Designing a minibinder against a Streptomyces response regulator

The target is a response regulator transcription factor from Streptomyces, possibly just one domain of it.

Target sequence: MTTLPPARYGTPLTGRELQILVRIAQGRTYAQIAADLGLSTASVCTHVRRLLAKLGARDRAHAVGIGMRTGLIGSHAVIRPGRRWLA

Starting binder, 92 residues: SEEDEREIDRLDREFDRMIREVVEEAERKLRSGELRSPRARREMRRRFRELRRASRRNIRELKKFFDDPLLIRLLRNYWENWLDRYYRRLFQ

Predicted structure:
């Protein structure tokens, strides 16, 4: 369950932004995320900037913390043994 | 592929724009006191129903690119919950 968005942050994460946040929570670097998703590193950086703004996060670690606390990303996306956190 | 990236960006921007328009309208009507009117409330409910339908259509299109059923389920639940929470804030 997500928190109420602040008025200044406007809208929910997009599909790509959520996809990237999950990868960040799994410990992937921007280069690895770019390779995983078929994106340029510049594109990943752009998406990260946008998702940080939407969540009101200062940095990537803060964004992951917000995602975990609000239920946007669950432990099954981050901690579960198996192939999901590697992809 | 570059084509896939462009299409995903288009889908994301389209839905983001649709939500932003409804949110901005809702905020204007809140500030003006217009949402006290039963007619305005009914209109806003209609706008949110349309937004939920658009959300489901957007998810269907994104599934073609995100070969990850768990991620798609997370996104669907996230958007539905976000819309429900925002809607409740407007009226409750």

The binder docks mainly through its first and third helices. On helix 1, Asp12 and Asp16 hydrogen-bond to target Thr14 and Thr11. On helix 3, Tyr78, Trp79 and Trp82 gather around target Pro12, while Leu71 and Leu75 lean on the target helix bearing Leu18.

All structures and binding effects here are computed, and none was measured. Each step mutates the binder and is compared with the reference, the best design so far. Contact partners named for a binder residue belong to the target.

Step 1. Problem: Tyr86, on helix 3, only grazes target Leu4. What does Y86L do? Solution: Predicted affinity is essentially unchanged, so the reference stays. Leu86 packs against Leu4, and binder Glu5 gains a salt bridge to Arg16, without evident benefit.

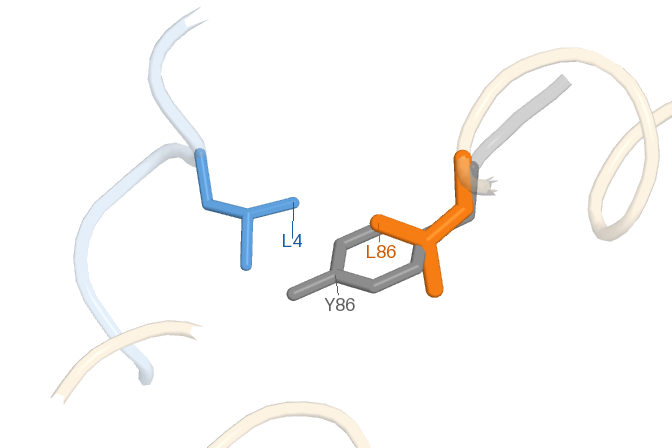
Y86L beside target Leu4, with the old side chain gray, the new one orange and target residues blue. Each close-up shows one of several predicted models, with close polar atoms joined by dashes; the text goes by what most predictions agree on, which may be fewer bonds.

Step 2. Problem: Leu71, on helix 3, rests against target Leu18 and Gln19. How does L71Q fare? Solution: It is expected to be a weaker binder and is dropped. Gln71 keeps only Gln19, probably because a polar amide is a poor partner for leucine.

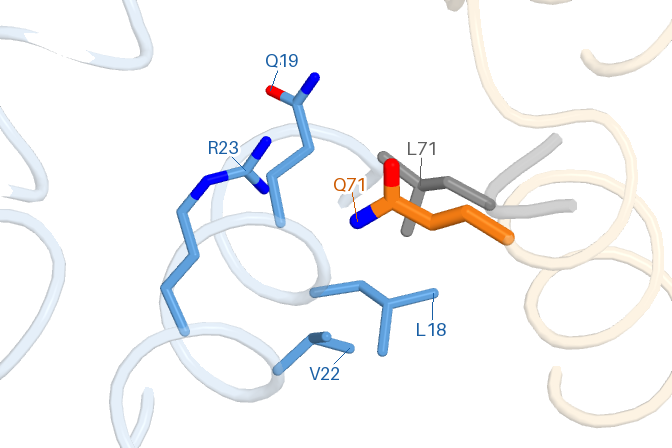
L71Q with target Leu18, Gln19, Val22 and Arg23.

Step 3. Problem: Tyr78 contacts target Pro12, Leu13 and Leu72 and hydrogen-bonds to the Leu13 backbone. Arg89 touches Leu4, Leu62 skims Gly15, and Arg85 has no steady partner. What follows from L62H, Y78W, R85F and R89W? Solution: Predicted affinity decreases sharply, and the set is discarded. Both tryptophans reach additional residues, but the binder shifts and position 78 loses its hydrogen bond, as do binder Asp12 and Asp16 with their threonines. Extra packing apparently cannot compensate.

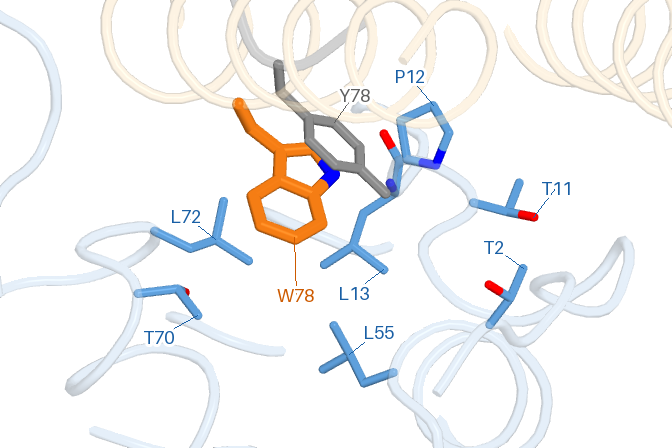
Y78W with target Pro12, Leu13, Leu55 and Leu72.

Step 4. Problem: Phe66, in a binder loop, lies against target Gly15 and Gln19. What if F66H joins L62S, Y78L and R89F? Solution: The calculation disfavors the set. The binder moves, Ser62 and Phe89 lack steady contacts, and His66 only brushes Gln19. Leu78 keeps the tyrosine's neighbors but lacks its hydrogen bond, one possible cause among several.

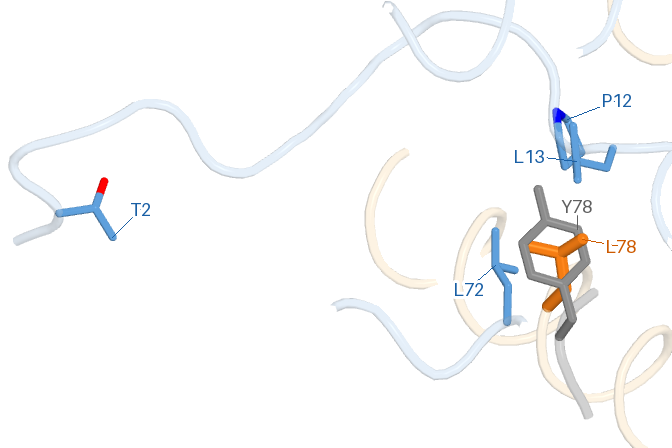
Y78L with target Pro12, Leu13 and Leu72.

Step 5. Problem: Asp12 hydrogen-bonds to target Thr14 and the backbone of Gly15 and Arg16. What does D12M do? Solution: The predicted effect is strongly negative, with no reliable docking arrangement. A short carboxylate suits the exposed backbone NH groups at the start of a helix, and methionine probably matches neither the space nor the chemistry.

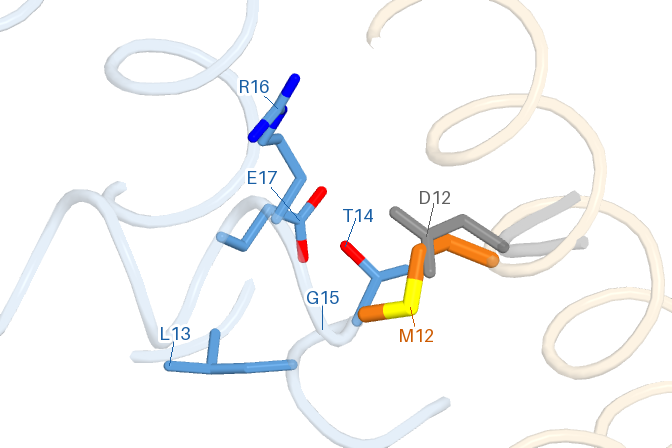
D12M laid onto the earlier pose, near target Thr14, Gly15 and Arg16.

Step 6. Problem: Glu5 touches target Leu39, and Leu70 touches Arg84. Trp79 packs against Pro12 and Thr14 and hydrogen-bonds to the Leu13 backbone. How do E5Y, L70T, W79L and R89F fare? Solution: The prediction is about level, so the reference stands. In a shifted pose, Leu79 retains only Pro12, Thr70 grazes His76 and Phe89 meets Tyr9. Tyr5 contacts Arg16, Leu37 and Gly38 and bonds to the Asp36 backbone. Gains may offset losses.

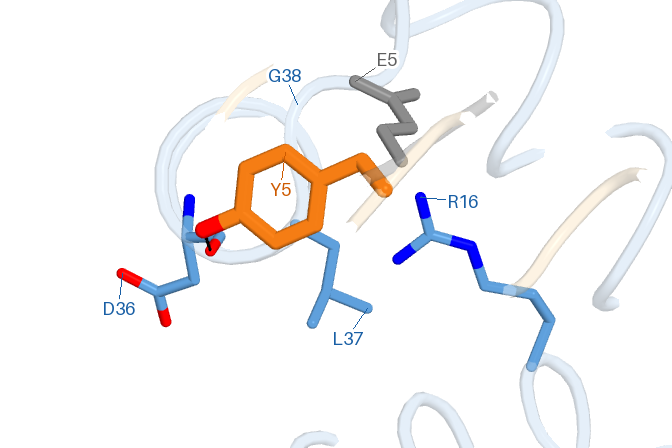
E5Y with target Arg16, Asp36, Leu37 and Gly38, the old binder laid onto the new pose.

Step 7. Problem: Binder Asp16 hydrogen-bonds to target Thr11 and forms a salt bridge with Lys54. What does D16H do? Solution: It comes out behind in the prediction. His16 packs against Thr11, Pro12 and Thr14 and bonds to the Pro12 backbone, but both original polar links vanish. Binder Asp12 also loses its bond to Thr14, suggesting that the ring crowds this spot.

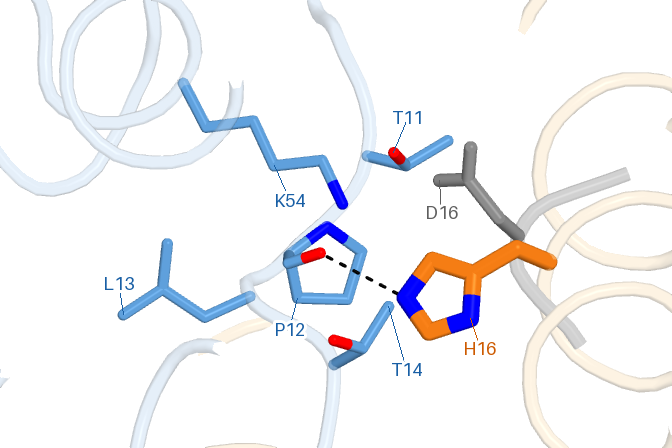
D16H with target Thr11, Pro12, Thr14 and Lys54.

Step 8. Problem: Tyr78 lies among nonpolar target residues, Glu5 and Leu70 touch Leu39 and Arg84, and Asn81 has no steady contact. What about E5Q, L70N, Y78R and N81S? Solution: A much weaker binder is expected, and its placement is uncertain. Putting arginine's charge among leucines is a plausible cause, though it is not isolated.

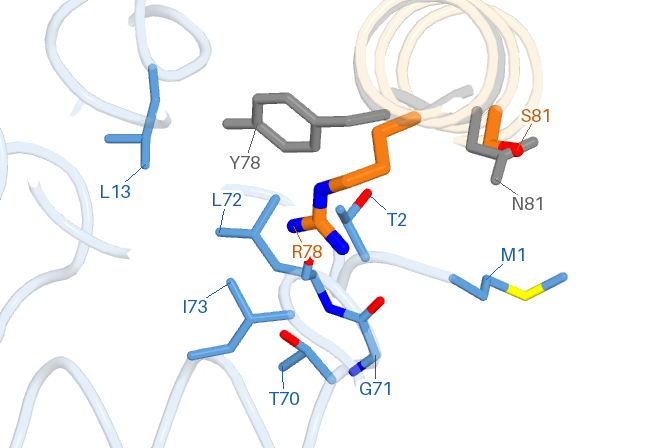
Y78R and N81S laid onto the earlier pose, near target Leu13, Thr70 and Leu72.

Step 9. Problem: Leu71 packs against target Leu18 and Gln19. What does L71F do? Solution: Predicted affinity increases, and this becomes the reference. Phe71 has the same partners, so its broader nonpolar face may simply cover them better. That would also fit the predicted loss with glutamine.

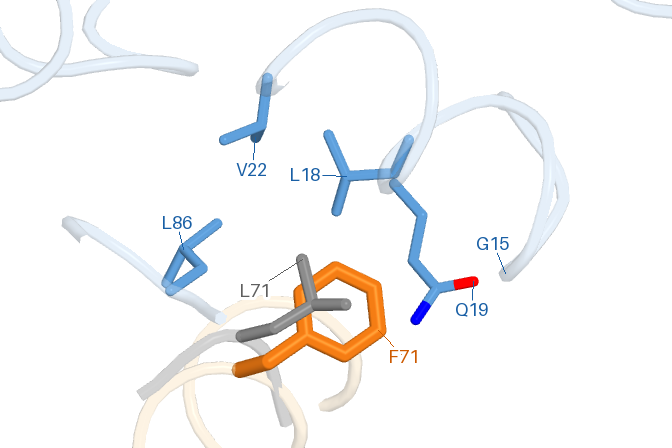
L71F with target Gly15, Leu18, Gln19 and Val22.

Step 10. Problem: Arg85, on helix 3, has no lasting contact with the target. How does R85F fare alone? Solution: The predicted effect is negative, and arginine stays. Phe85 merely brushes target Leu4, and the contacts do not explain the loss.

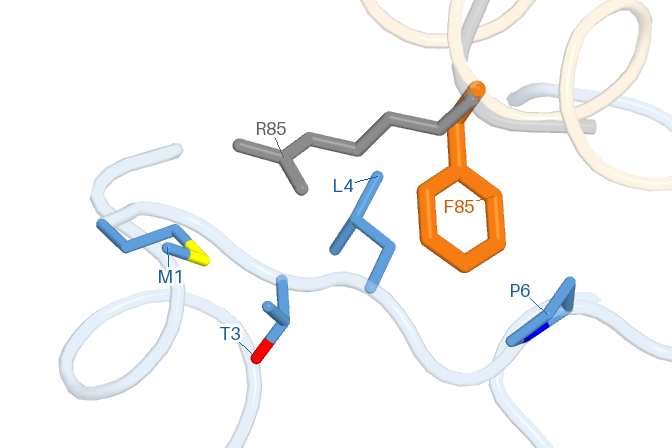
R85F with target Thr3, Leu4 and Pro6.

Step 11. Problem: In the present reference, Leu70 has no steady partner. What does L70E do? Solution: The calculation shows no real difference, and leucine is retained. Glu70 only skims target His76, so this position seems peripheral.

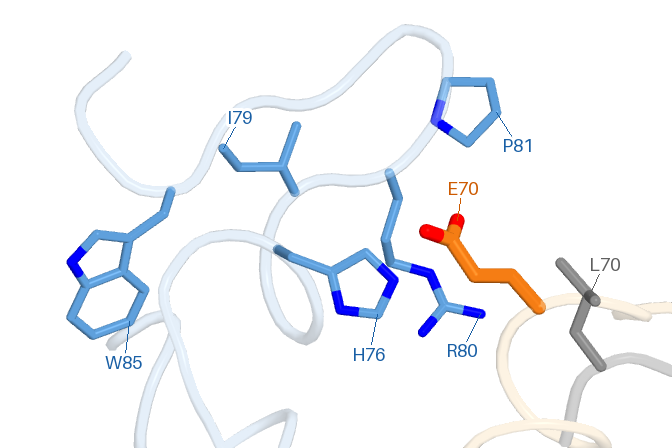
L70E with target His76, Arg80 and Trp85.

Step 12. Problem: Binder Asp16 links to target Thr11 and Lys54, Phe66 touches Gln19, Leu74 touches Leu18, and Arg85 is free. What follows from D16A, F66Y, L74F and R85G? Solution: The calculation favors the set, and all four mutations enter the reference. Tyr66 spreads over Gly15, Arg16 and Gln19 and hydrogen-bonds to the Arg16 backbone. Phe74 reaches Leu18, Leu72 and Trp85, Ala16 rests on Thr11, and Gly85 grazes Leu4. Binder Asp9 gains a salt bridge to Arg50, while Asp12 loses its backbone bonds. Wider aromatic coverage may outweigh the lost polar links, but no single mutation can be credited.

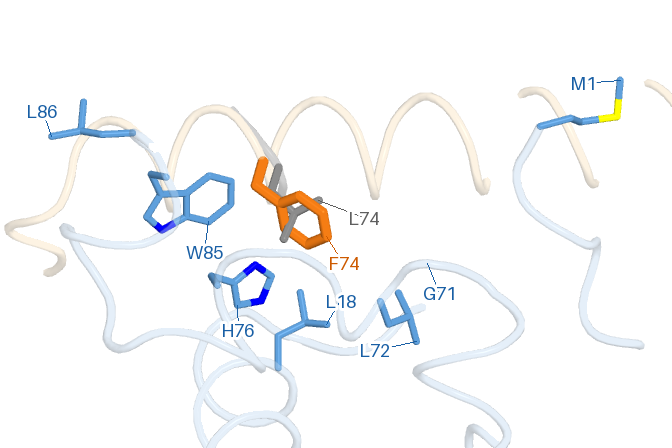
L74F with target Leu18, Leu72 and Trp85.

Step 13. Problem: Glu5 now pairs with target Arg16, Asp12 packs against Thr14, Glu27 bonds to the Ala7 backbone, and Asn81 is free. How do E5R, D12K, E27D and N81Y fare? Solution: They fall far behind in the prediction, with no trustworthy pose. Two charge reversals near target Arg16 could cause repulsion.

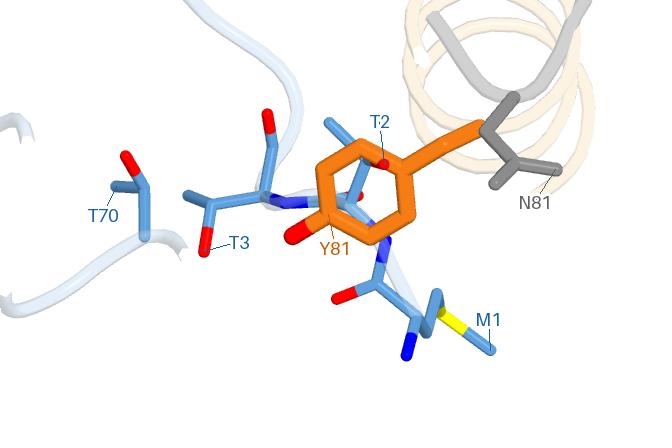
N81Y laid onto the earlier pose, near target Met1, Thr2, Thr3 and Thr70.

Step 14. Problem: Tyr86 now packs against target Leu4 and Ala7. What does Y86L do here? Solution: It is expected to be a stronger binder and becomes the reference. The binder shifts, Leu86 has no steady contact, and binder Ile8, Glu27 and Arg89 lose contacts, so the interface offers no clear explanation. Since Y86L was neutral in step 1, its effect seems to depend on the surrounding design.

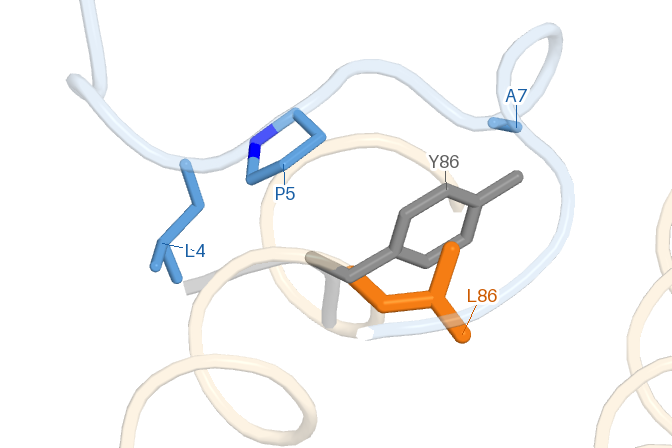
Y86L with target Leu4, Pro5 and Ala7.

Step 15. Problem: Ala16 touches target Thr11, which Arg20 skims. Phe74 covers Leu18 and Leu72, and Gly85 is free. What about A16Q, R20Y, F74N and G85I? Solution: Predicted affinity decreases, and the reference holds. Gln16 bonds to Lys54 and Tyr20 meets Thr11, but in the shifted pose Asn74 trades both leucines for Ala77. Binder Arg13 also nears the like-charged Arg50. Lost nonpolar cover may contribute.

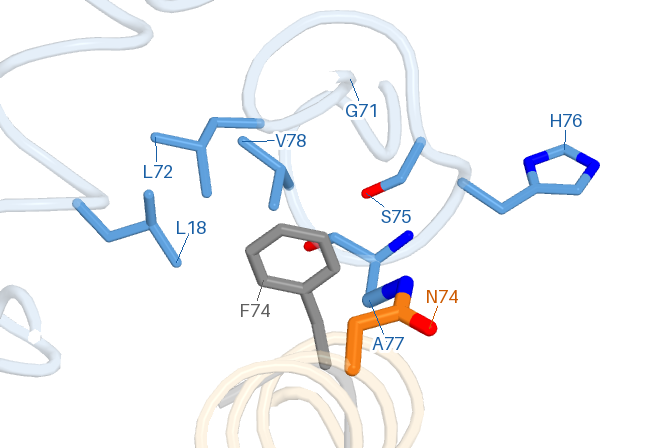
F74N with target Leu18, Leu72 and Ala77.

Step 16. Problem: Phe71 and Phe74 flank target Leu18, Asp12 touches Thr14, and Phe15 brushes Pro12. What follows from D12E, F15A, F71Y and F74H? Solution: The calculation strongly disfavors them and finds no dependable pose. More polar rings near Leu18, or a longer side chain against Thr14, could be responsible.

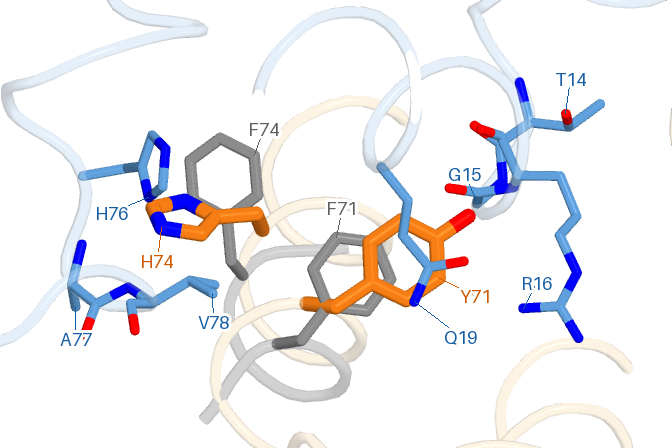
F71Y and F74H laid onto the earlier pose, near target Gly15, Gln19 and His76.

Step 17. Problem: Leu75 lies against target Gly15, Tyr78 spans Pro12, Leu13, Leu18 and Leu72, Arg89 touches Pro6, and Gly85 is free. How do L75E, Y78K, G85S and R89F fare? Solution: Predicted affinity drops steeply, and the docking is unresolved. Burying two charges in a largely nonpolar patch is a likely reason.

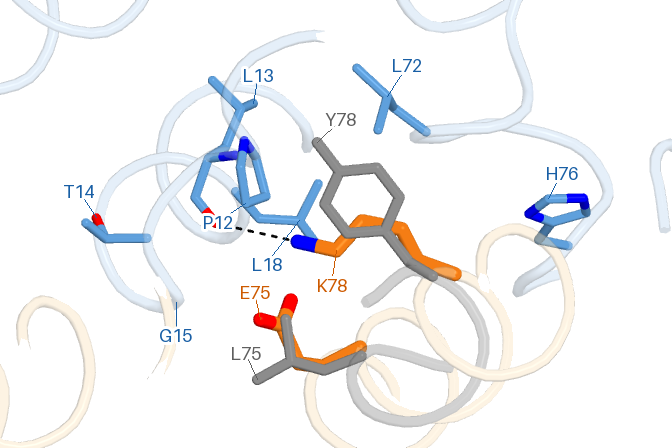
Y78K and L75E with target Pro12, Leu13, Gly15, Leu18 and Leu72.

The best design is the reference from step 14, carrying D16A, F66Y, L71F, L74F, R85G and Y86L. It is predicted to bind far more strongly than the start, with a confidently modelled interface.

Final sequence: SEEDEREIDRLDREFARMIREVVEEAERKLRSGELRSPRARREMRRRFRELRRASRRNIRELKKFYDDPLFIRFLRNYWENWLDGLYRRLFQ

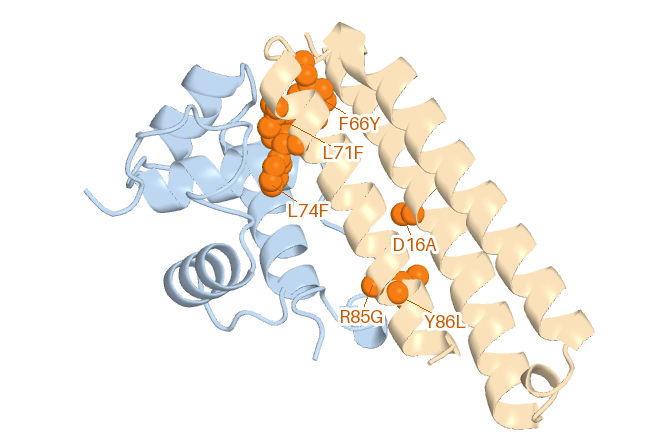
The final complex, with the target pale blue, the binder pale orange and side chains that differ from the start as orange spheres.

The predictions favor a binder that covers the target stretch from Thr11 to Gln19, together with Leu72, with aromatic and other nonpolar side chains. Phenylalanine is preferred at binder position 71, the one gain isolated at a central contact. The favored design also has Tyr66, Phe74 and Leu75 nearby, and Ile19, Tyr78, Trp79 and Trp82 around target Pro12, with Tyr78 and Trp79 bonding to the Leu13 backbone. On helix 1, it keeps a short aspartate at 12, a small alanine at 16, and Glu5 and Asp9 opposite target Arg16 and Arg50.

The calculations argue against replacing Asp12 or Tyr78, since every such variant fell behind, although Tyr78 was only changed alongside other residues. They also discourage polar or charged side chains at 71, 74 and 75, histidine at 16, phenylalanine at 85, and positive charge facing the target's arginines.